Biochemist: Which surface of the target, ribosome maturation factor RimP from Erysipelothrix sp., does this 82-residue minibinder cover?

The target sequence: MNSVEKIRELLVPIAEAHEIVINDLLWRNEGSHRILEIPIMFHDKSMDLETSSKMSGLFLEALEGSLGSDLPYDLDVCSPGAERKLNSHAEIEDEIGSHVYVKFKNPFDGRHEIYGTLSSVDEDHIKIEYLEKTRKVNLDVATDNIGLIRLAIKF

The starting binder: MMSLDEAVEQIARQVEADGLYQRVIGAPKRRLADEEDRERFERRFRRAKKLVERLKREGYVAEAELLEDDENLFLVLYVAPS

Folding the sequences together gives this model.
């Protein structure tokens, strides 16, 4: 698996040549398949569809040349707010009720990550509600074990 | 599993906060020769179209399109205030 740093070294020059800011580079797992999410914007923080599509094509071309075709992945070039990272306790509290993706610092409950609804936030823990088959269950996650938490909309 | 209603609500909140919700999901055409990859991509497009129908009824400008270049297929979802 190629590191985000190596991918950033490849893509940043391309983005700069087109006056595009890369806000982040995030791997997300979806079963045995991976998605590389790349929020981008113009320097004035705007974005349009034509530019997003053009950059998606340029990034795919560059990644195919470097990563090869051995592992399946999709490229998701999006607006900065679409899958916004939550970087503080206050930001997490503001998103109670939202669907989120959480990657753990250390494996927890037999998982490295979880996707679900942020159902509550307290001082030291968050609750992530998810479906186990047909039942809604909650997982209590220590905030100290959150490596990454961000908004996530699956469609 | 996120319901259609939940997705519409969350997208709408983001558009109200940021003025735009946009994604371009791309995949090389050669990879879509695999039936599983193609089916996954098609399911996403069908769900995106359902989201657009709902978001239009809520009063947003919304579009879901398939675009392509010589090598790639792109699923595009765009939502903005009216």
């Amino acid at each position: 698996m190629n590191s985000v740093e190596k991918i950033r070294e490849l893509l940043v020059p391309i983005a700069e040549a087109h006056e595009i800011v890369i806000n982040d580079l995030l791997w997300r797992n979806e079963g045995s398949h991976r998605i590389l999410e790349i929020p981008i914007m113009f320097h004035d923080k705007s974005m349009d569809l034509e530019t997003s599509s053009k950059m998606s094509g340029l990034f795919l071309e560059a990644l195919e040349g470097s990563l090869g075709s051995d592992l399946p992945y999709d490229l998701d070039v999006c607006s900065p707010g679409a899958e916004r990272k939550l970087n503080s306790h206050a930001e997490i509290e503001d998103e109670i009720g939202s669907h989120v993706y959480v990657k753990f610092k250390n494996p927890f409950d037999g998982r490295h990550e979880i996707y679900g609804t942020l159902s509550s936030v307290d001082e030291d823990h968050i609750k992530i509600e998810y479906l186990e088959k047909t039942r809604k269950v909650n997982l209590d996650v220590a905030t100290d074990n959150i490596g990454l938490i961000r908004l996530a909309i699956k469609f | 599993m996120m319901s259609l209603d939940e997705a519409v609500e969350q997208i709408a909140r983001q558009v109200e906060a940021d003025g735009l919700y946009q994604r371009v999901i791309g995949a090389p055409k050669r990879r879509l020769a695999d039936e599983e990859d193609r089916e996954r991509f098609e399911r996403r497009f069908r769900r995106a179209k359902k989201l657009v129908e709902r978001l239009k009824r809520e009063g947003y400008v919304a579009e879901a399109e398939l675009l392509e270049d010589d090598e790639n297929l792109f699923l595009v979802l765009y939502v903005a205030p009216s």

Structural biologist: It covers an exposed strand edge, the neighbouring helix and the C-terminal tail. All structures and binding effects here are computed, not measured.

Biochemist: Is the Q10L+R47V variant worse at binding than the starting parent sequence?

Structural biologist: No, it is predicted to be equivalent, so the parent stays. Binder Q10, in the first helix, touches target S98, H99 and I153; R47, in the second, holds target K154 and F155. Neither replacement keeps a steady contact, suggesting that these interactions are dispensable.

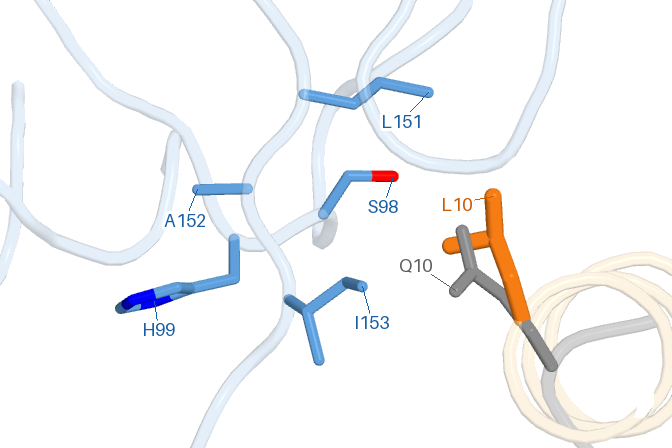
Q10L near target S98, H99 and I153, with the old side chain gray, the new one orange and target residues blue. In every panel, a dashed line is a polar contact in that particular model; the text goes by what most predictions agree on, which may be fewer bonds.

Biochemist: So if I introduce M2Q+N72G, does binding go down?

Structural biologist: No, predicted binding goes up, and this becomes the parent sequence. Near the binder's N-terminus, Q2 keeps target H99 and trades packing on I153 for a hydrogen bond to the K154 backbone. G72, in the third strand, gives up target L60. Binder Q10 and Q14 also gain hydrogen bonds to target backbone. Either mutation could be responsible.

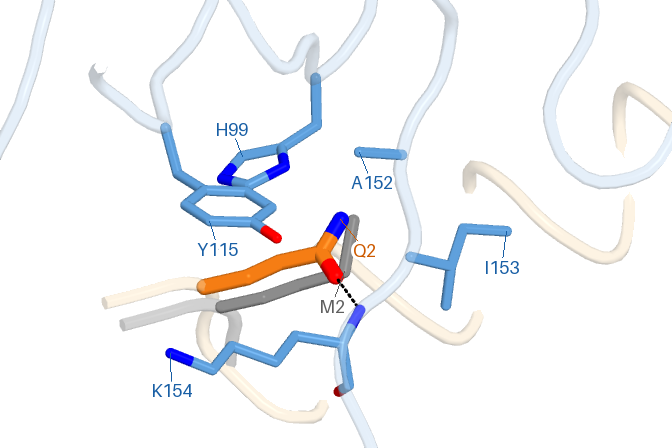
M2Q beside target H99, I153 and K154.

Biochemist: Is complex formation favoured or disfavoured by V24Y?

Structural biologist: Neither, in the prediction, and the parent stays. Binder V24, in the first strand, pairs with the target V77 backbone and rests against S52, S53 and S56. Tyrosine adds packing on V77 and a hydrogen bond to S53, perhaps offset by contacts lost elsewhere.

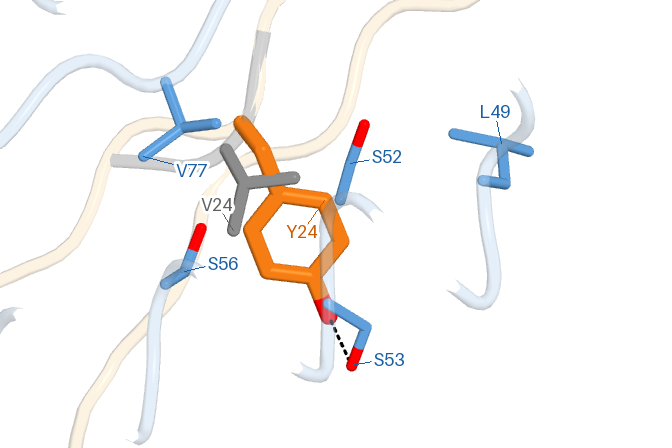
V24Y beside target S52, S53, S56 and V77.

Biochemist: Is the I25Y design a worse binder than the parent sequence?

Structural biologist: No, it is computed to be equivalent and is not kept. At this next strand position, both side chains lie against target D76 and F155, so the ring finds no new partner.

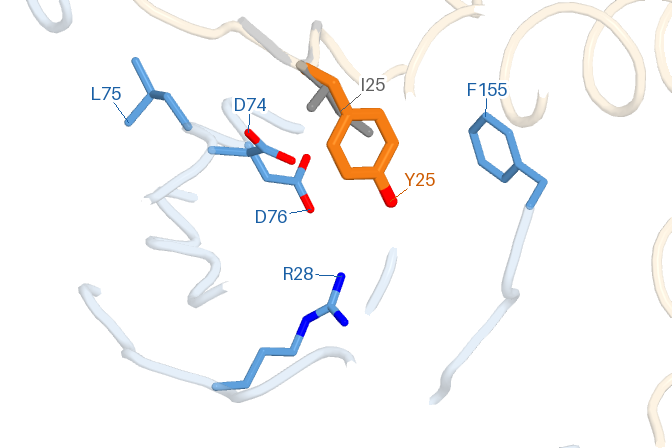
I25Y beside target D76 and F155.

Biochemist: If I introduce R13A+R23A, does binding go down?

Structural biologist: Yes, predicted binding drops, so the parent stays. Binder R13, in the first helix, loses its hydrogen bond to target S98. R23, in the first strand, loses salt bridges to target D76 and E83, leaving alanine touching only F155. Uncovering that acidic patch is a plausible cause, though R13A may contribute.

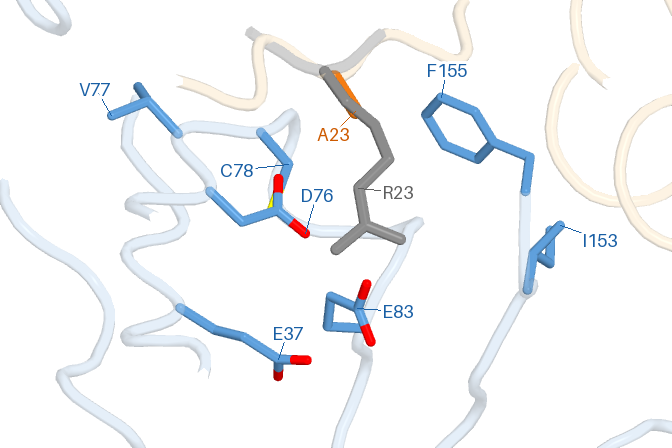
R23A near target D76, E83 and F155.

Biochemist: Does Q14I+G26A favour or disfavour complex formation?

Structural biologist: It is predicted to favour it, giving a new parent sequence. In the binder's first helix, I14 gives up hydrogen bonds to the target G81 and A82 backbone but still touches L151. A26 keeps its strand pairing with target L75 and adds packing on L60. Nonpolar contact may suit both sites, but their effects are not separated.

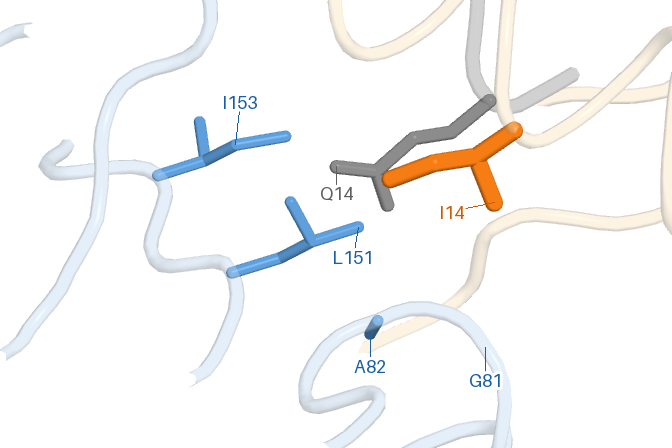
Q14I near target G81, A82 and L151.

Biochemist: Is E63M worse at binding than that parent?

Structural biologist: No, the prediction is about the same, and it is not adopted. From the binder's second strand, glutamate and methionine both merely graze target L49, probably too little for their chemistry to matter.

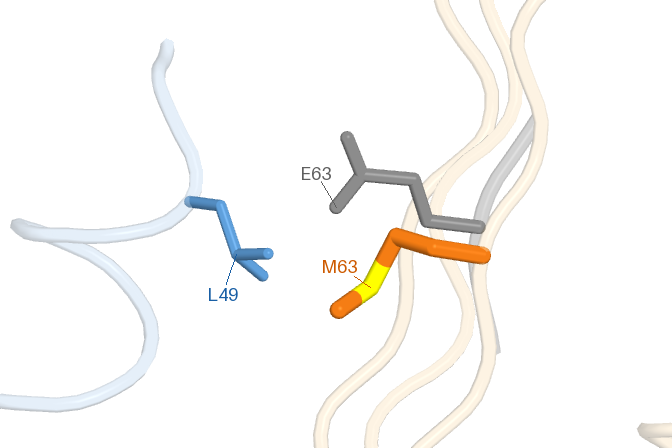
E63M near target L49.

Biochemist: So if I introduce Q2H+I25F, does binding fall?

Structural biologist: No, predicted binding holds steady, and the parent stays. Binder H2 keeps target H99 but loses the hydrogen bond to K154. F25 meets target D76 and F155, as isoleucine and tyrosine do, so this position seems tolerant of rings.

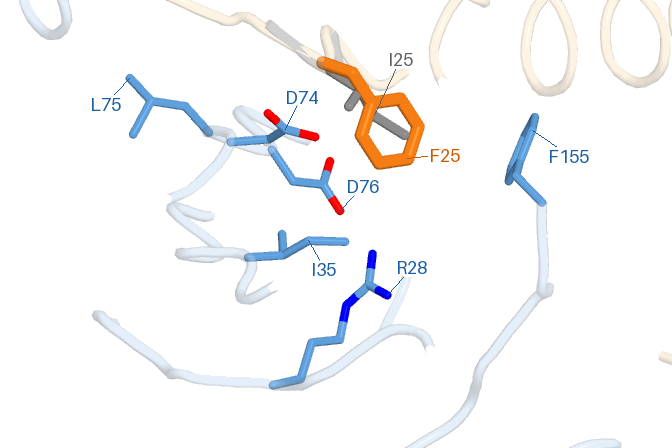
I25F beside target D76 and F155.

Biochemist: Is the complex favoured or disfavoured by L51I+V76W?

Structural biologist: Neither, as computed, so neither mutation is kept. In the binder's second helix, I51 rests on target F155, which leucine only brushes. In the third strand, W76 meets target L49 just as valine does, its bulk bringing no new partner.

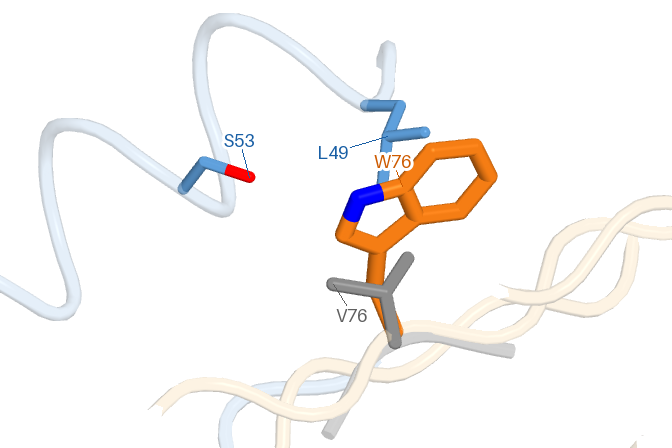
V76W near target L49 and S53.

Biochemist: Is the I11W variant worse at binding than the parent sequence?

Structural biologist: Yes, it is predicted to be worse and is dropped. Binder I11, in the first helix, packs against target I153, whereas tryptophan makes no lasting contact. Binder Q2 and Q10 also lose contacts around target S98 and H99, suggesting that the large ring disturbs how the helix sits.

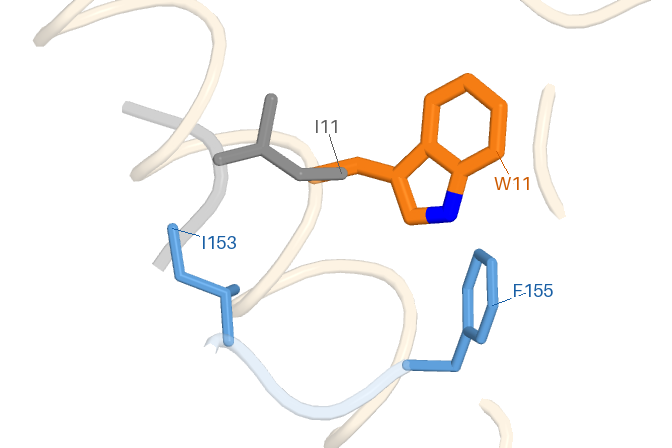
I11W near target I153 and F155.

Biochemist: If I introduce Q22I, does binding go down?

Structural biologist: No, it is predicted to go up, making this the parent sequence. Binder Q22, in the first strand, hydrogen-bonds to target S52 and the D48 and L49 backbone. Isoleucine instead packs against D48, L49 and S79, keeping the backbone bonds to S79. Its branched, strand-friendly side chain probably covers this site without the cost of burying a polar amide.

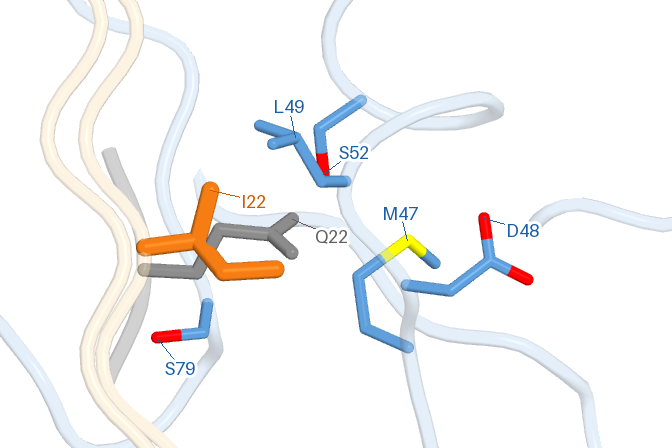
Q22I among target D48, L49, S52 and S79.

Biochemist: Is complex formation favoured or disfavoured by R40Y+E71R?

Structural biologist: Neither, by prediction, and the parent stays. In the binder's second helix, Y40 still touches target H33 but loses arginine's hydrogen bond to it and the salt bridge to D74. In a loop, R71 keeps target G57 and E61 while removing a like-charge pairing with E61. The effects may cancel, or both be small.

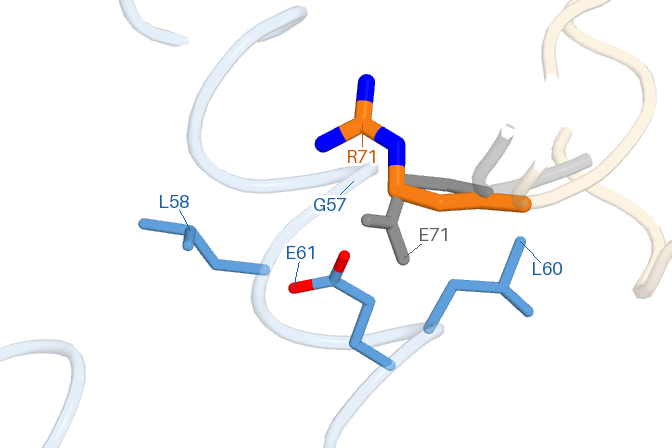
E71R beside target G57 and E61.

Biochemist: Does the D37Y+R40Q design bind worse than the parent?

Structural biologist: Yes, predicted binding is worse, so it is set aside. In the binder's second helix, Y37 trades a hydrogen bond to target H33 for packing there and a hydrogen bond to D74. Q40 bonds to target H33 and the E30 backbone but loses the D74 salt bridge. R40Y+E71R loses that bridge without a predicted penalty, so the cause is unclear.

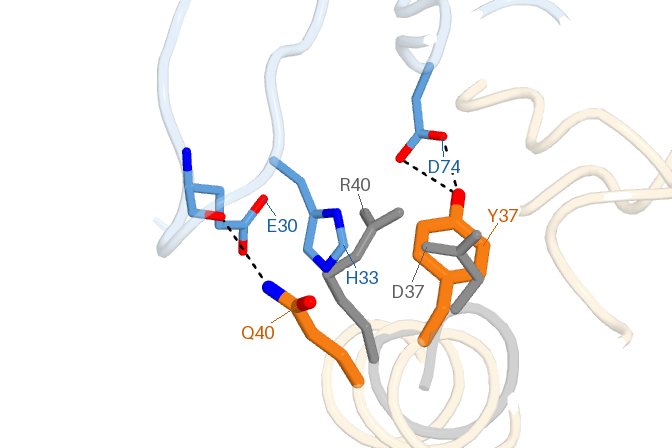
D37Y+R40Q near target E30, H33 and D74.

Biochemist: So if I introduce I22Y, does binding go down?

Structural biologist: Yes, it drops in the prediction, and the parent keeps isoleucine. Binder Y22 retains the backbone bonds to target S79 but leaves D48 and L49 for I40, M47, S52 and C78, hydrogen-bonding to the I40 and C78 backbone. Despite reaching further, the ring apparently fits less well than a compact group beside L49.

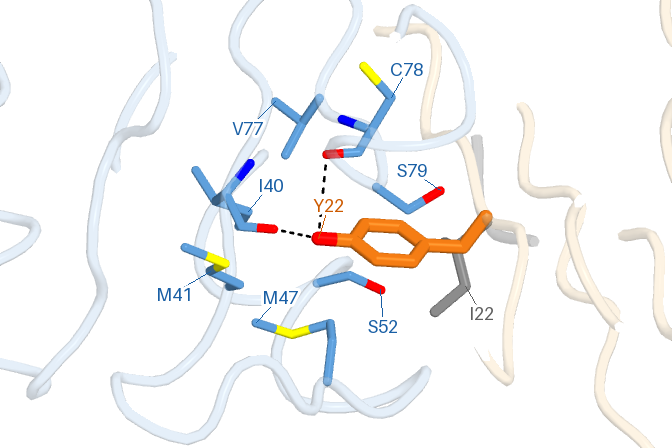
I22Y among target I40, M47, C78 and S79.

Biochemist: Is complex formation favoured or disfavoured by V24A+R30A?

Structural biologist: It is computed to be disfavoured, so the parent stays. Binder A24 keeps its strand pairing and target S52 but no longer reaches S56. In the following loop, A30 loses arginine's salt bridge to target E64 and its packing on S69. Either truncation could be the cause.

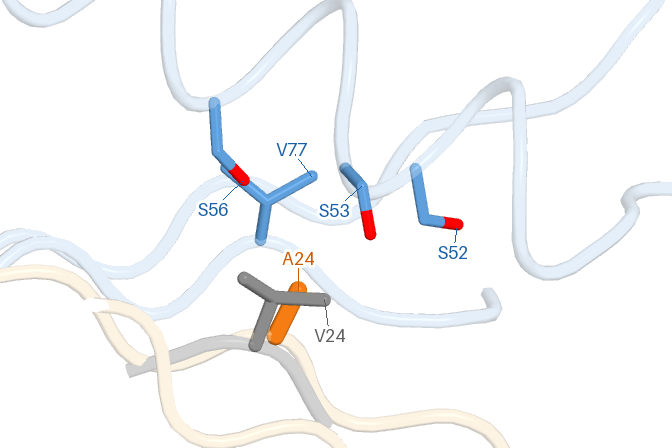
V24A near target S52, S56 and V77.

Biochemist: Is I22A+R30Y worse at binding than the parent sequence?

Structural biologist: Yes, it is predicted to be worse and is not kept. Binder A22 retains only the backbone bonds to target S79, losing isoleucine's packing. Y30 gives up the salt bridge to target E64 and only skims the loop from S69 to Y73. Both losses may matter.

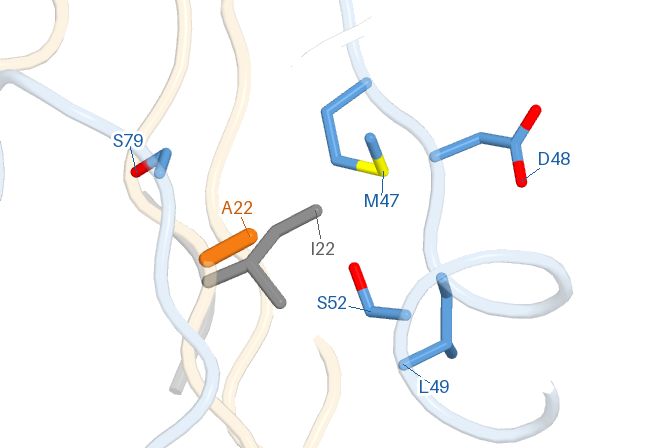
I22A near target D48, L49 and S79.

Biochemist: Which design is best overall?

Structural biologist: The one carrying M2Q+Q14I+Q22I+G26A+N72G, predicted to bind far better than the start, with a confidently modelled interface.

Its sequence: MQSLDEAVEQIARIVEADGLYIRVIAAPKRRLADEEDRERFERRFRRAKKLVERLKREGYVAEAELLEDDEGLFLVLYVAPS

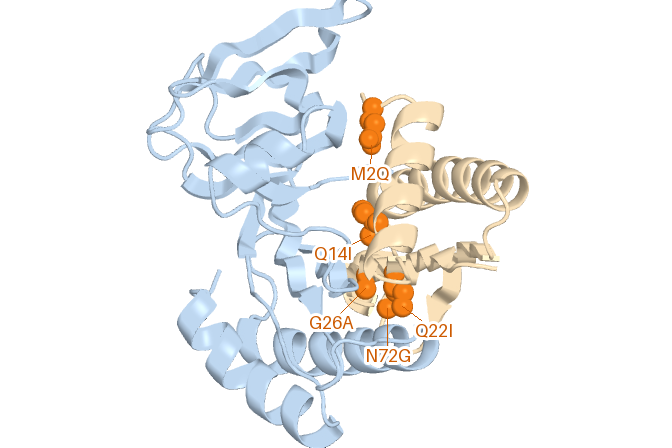
The final complex, with the target pale blue, the binder pale orange and side chains that differ from the start as orange spheres.

Biochemist: What does this target want from a binder?

Structural biologist: The predictions favour a strand whose positions 22, 24 and 26 pair with the backbone of target S79, V77 and L75. The clearest side-chain preferences are isoleucine at binder 22, beside target L49, and at binder 11, against target I153. Binder 24 accepts valine or tyrosine, and 25 accepts isoleucine or an aromatic ring against target F155, which the second helix also covers.

Paired mutations give less certain support for binder R23 facing target D76 and E83, and binder R30 facing target E64. Likewise, the binder's Q2 with G72, and I14 with A26, are favoured only as pairs.

The predictions argue against bulky rings at binder 11 and 22, against D37Y+R40Q, and against the combinations that remove R23 or R30. Extra bulk or hydrogen bonds alone do not reliably improve predicted binding.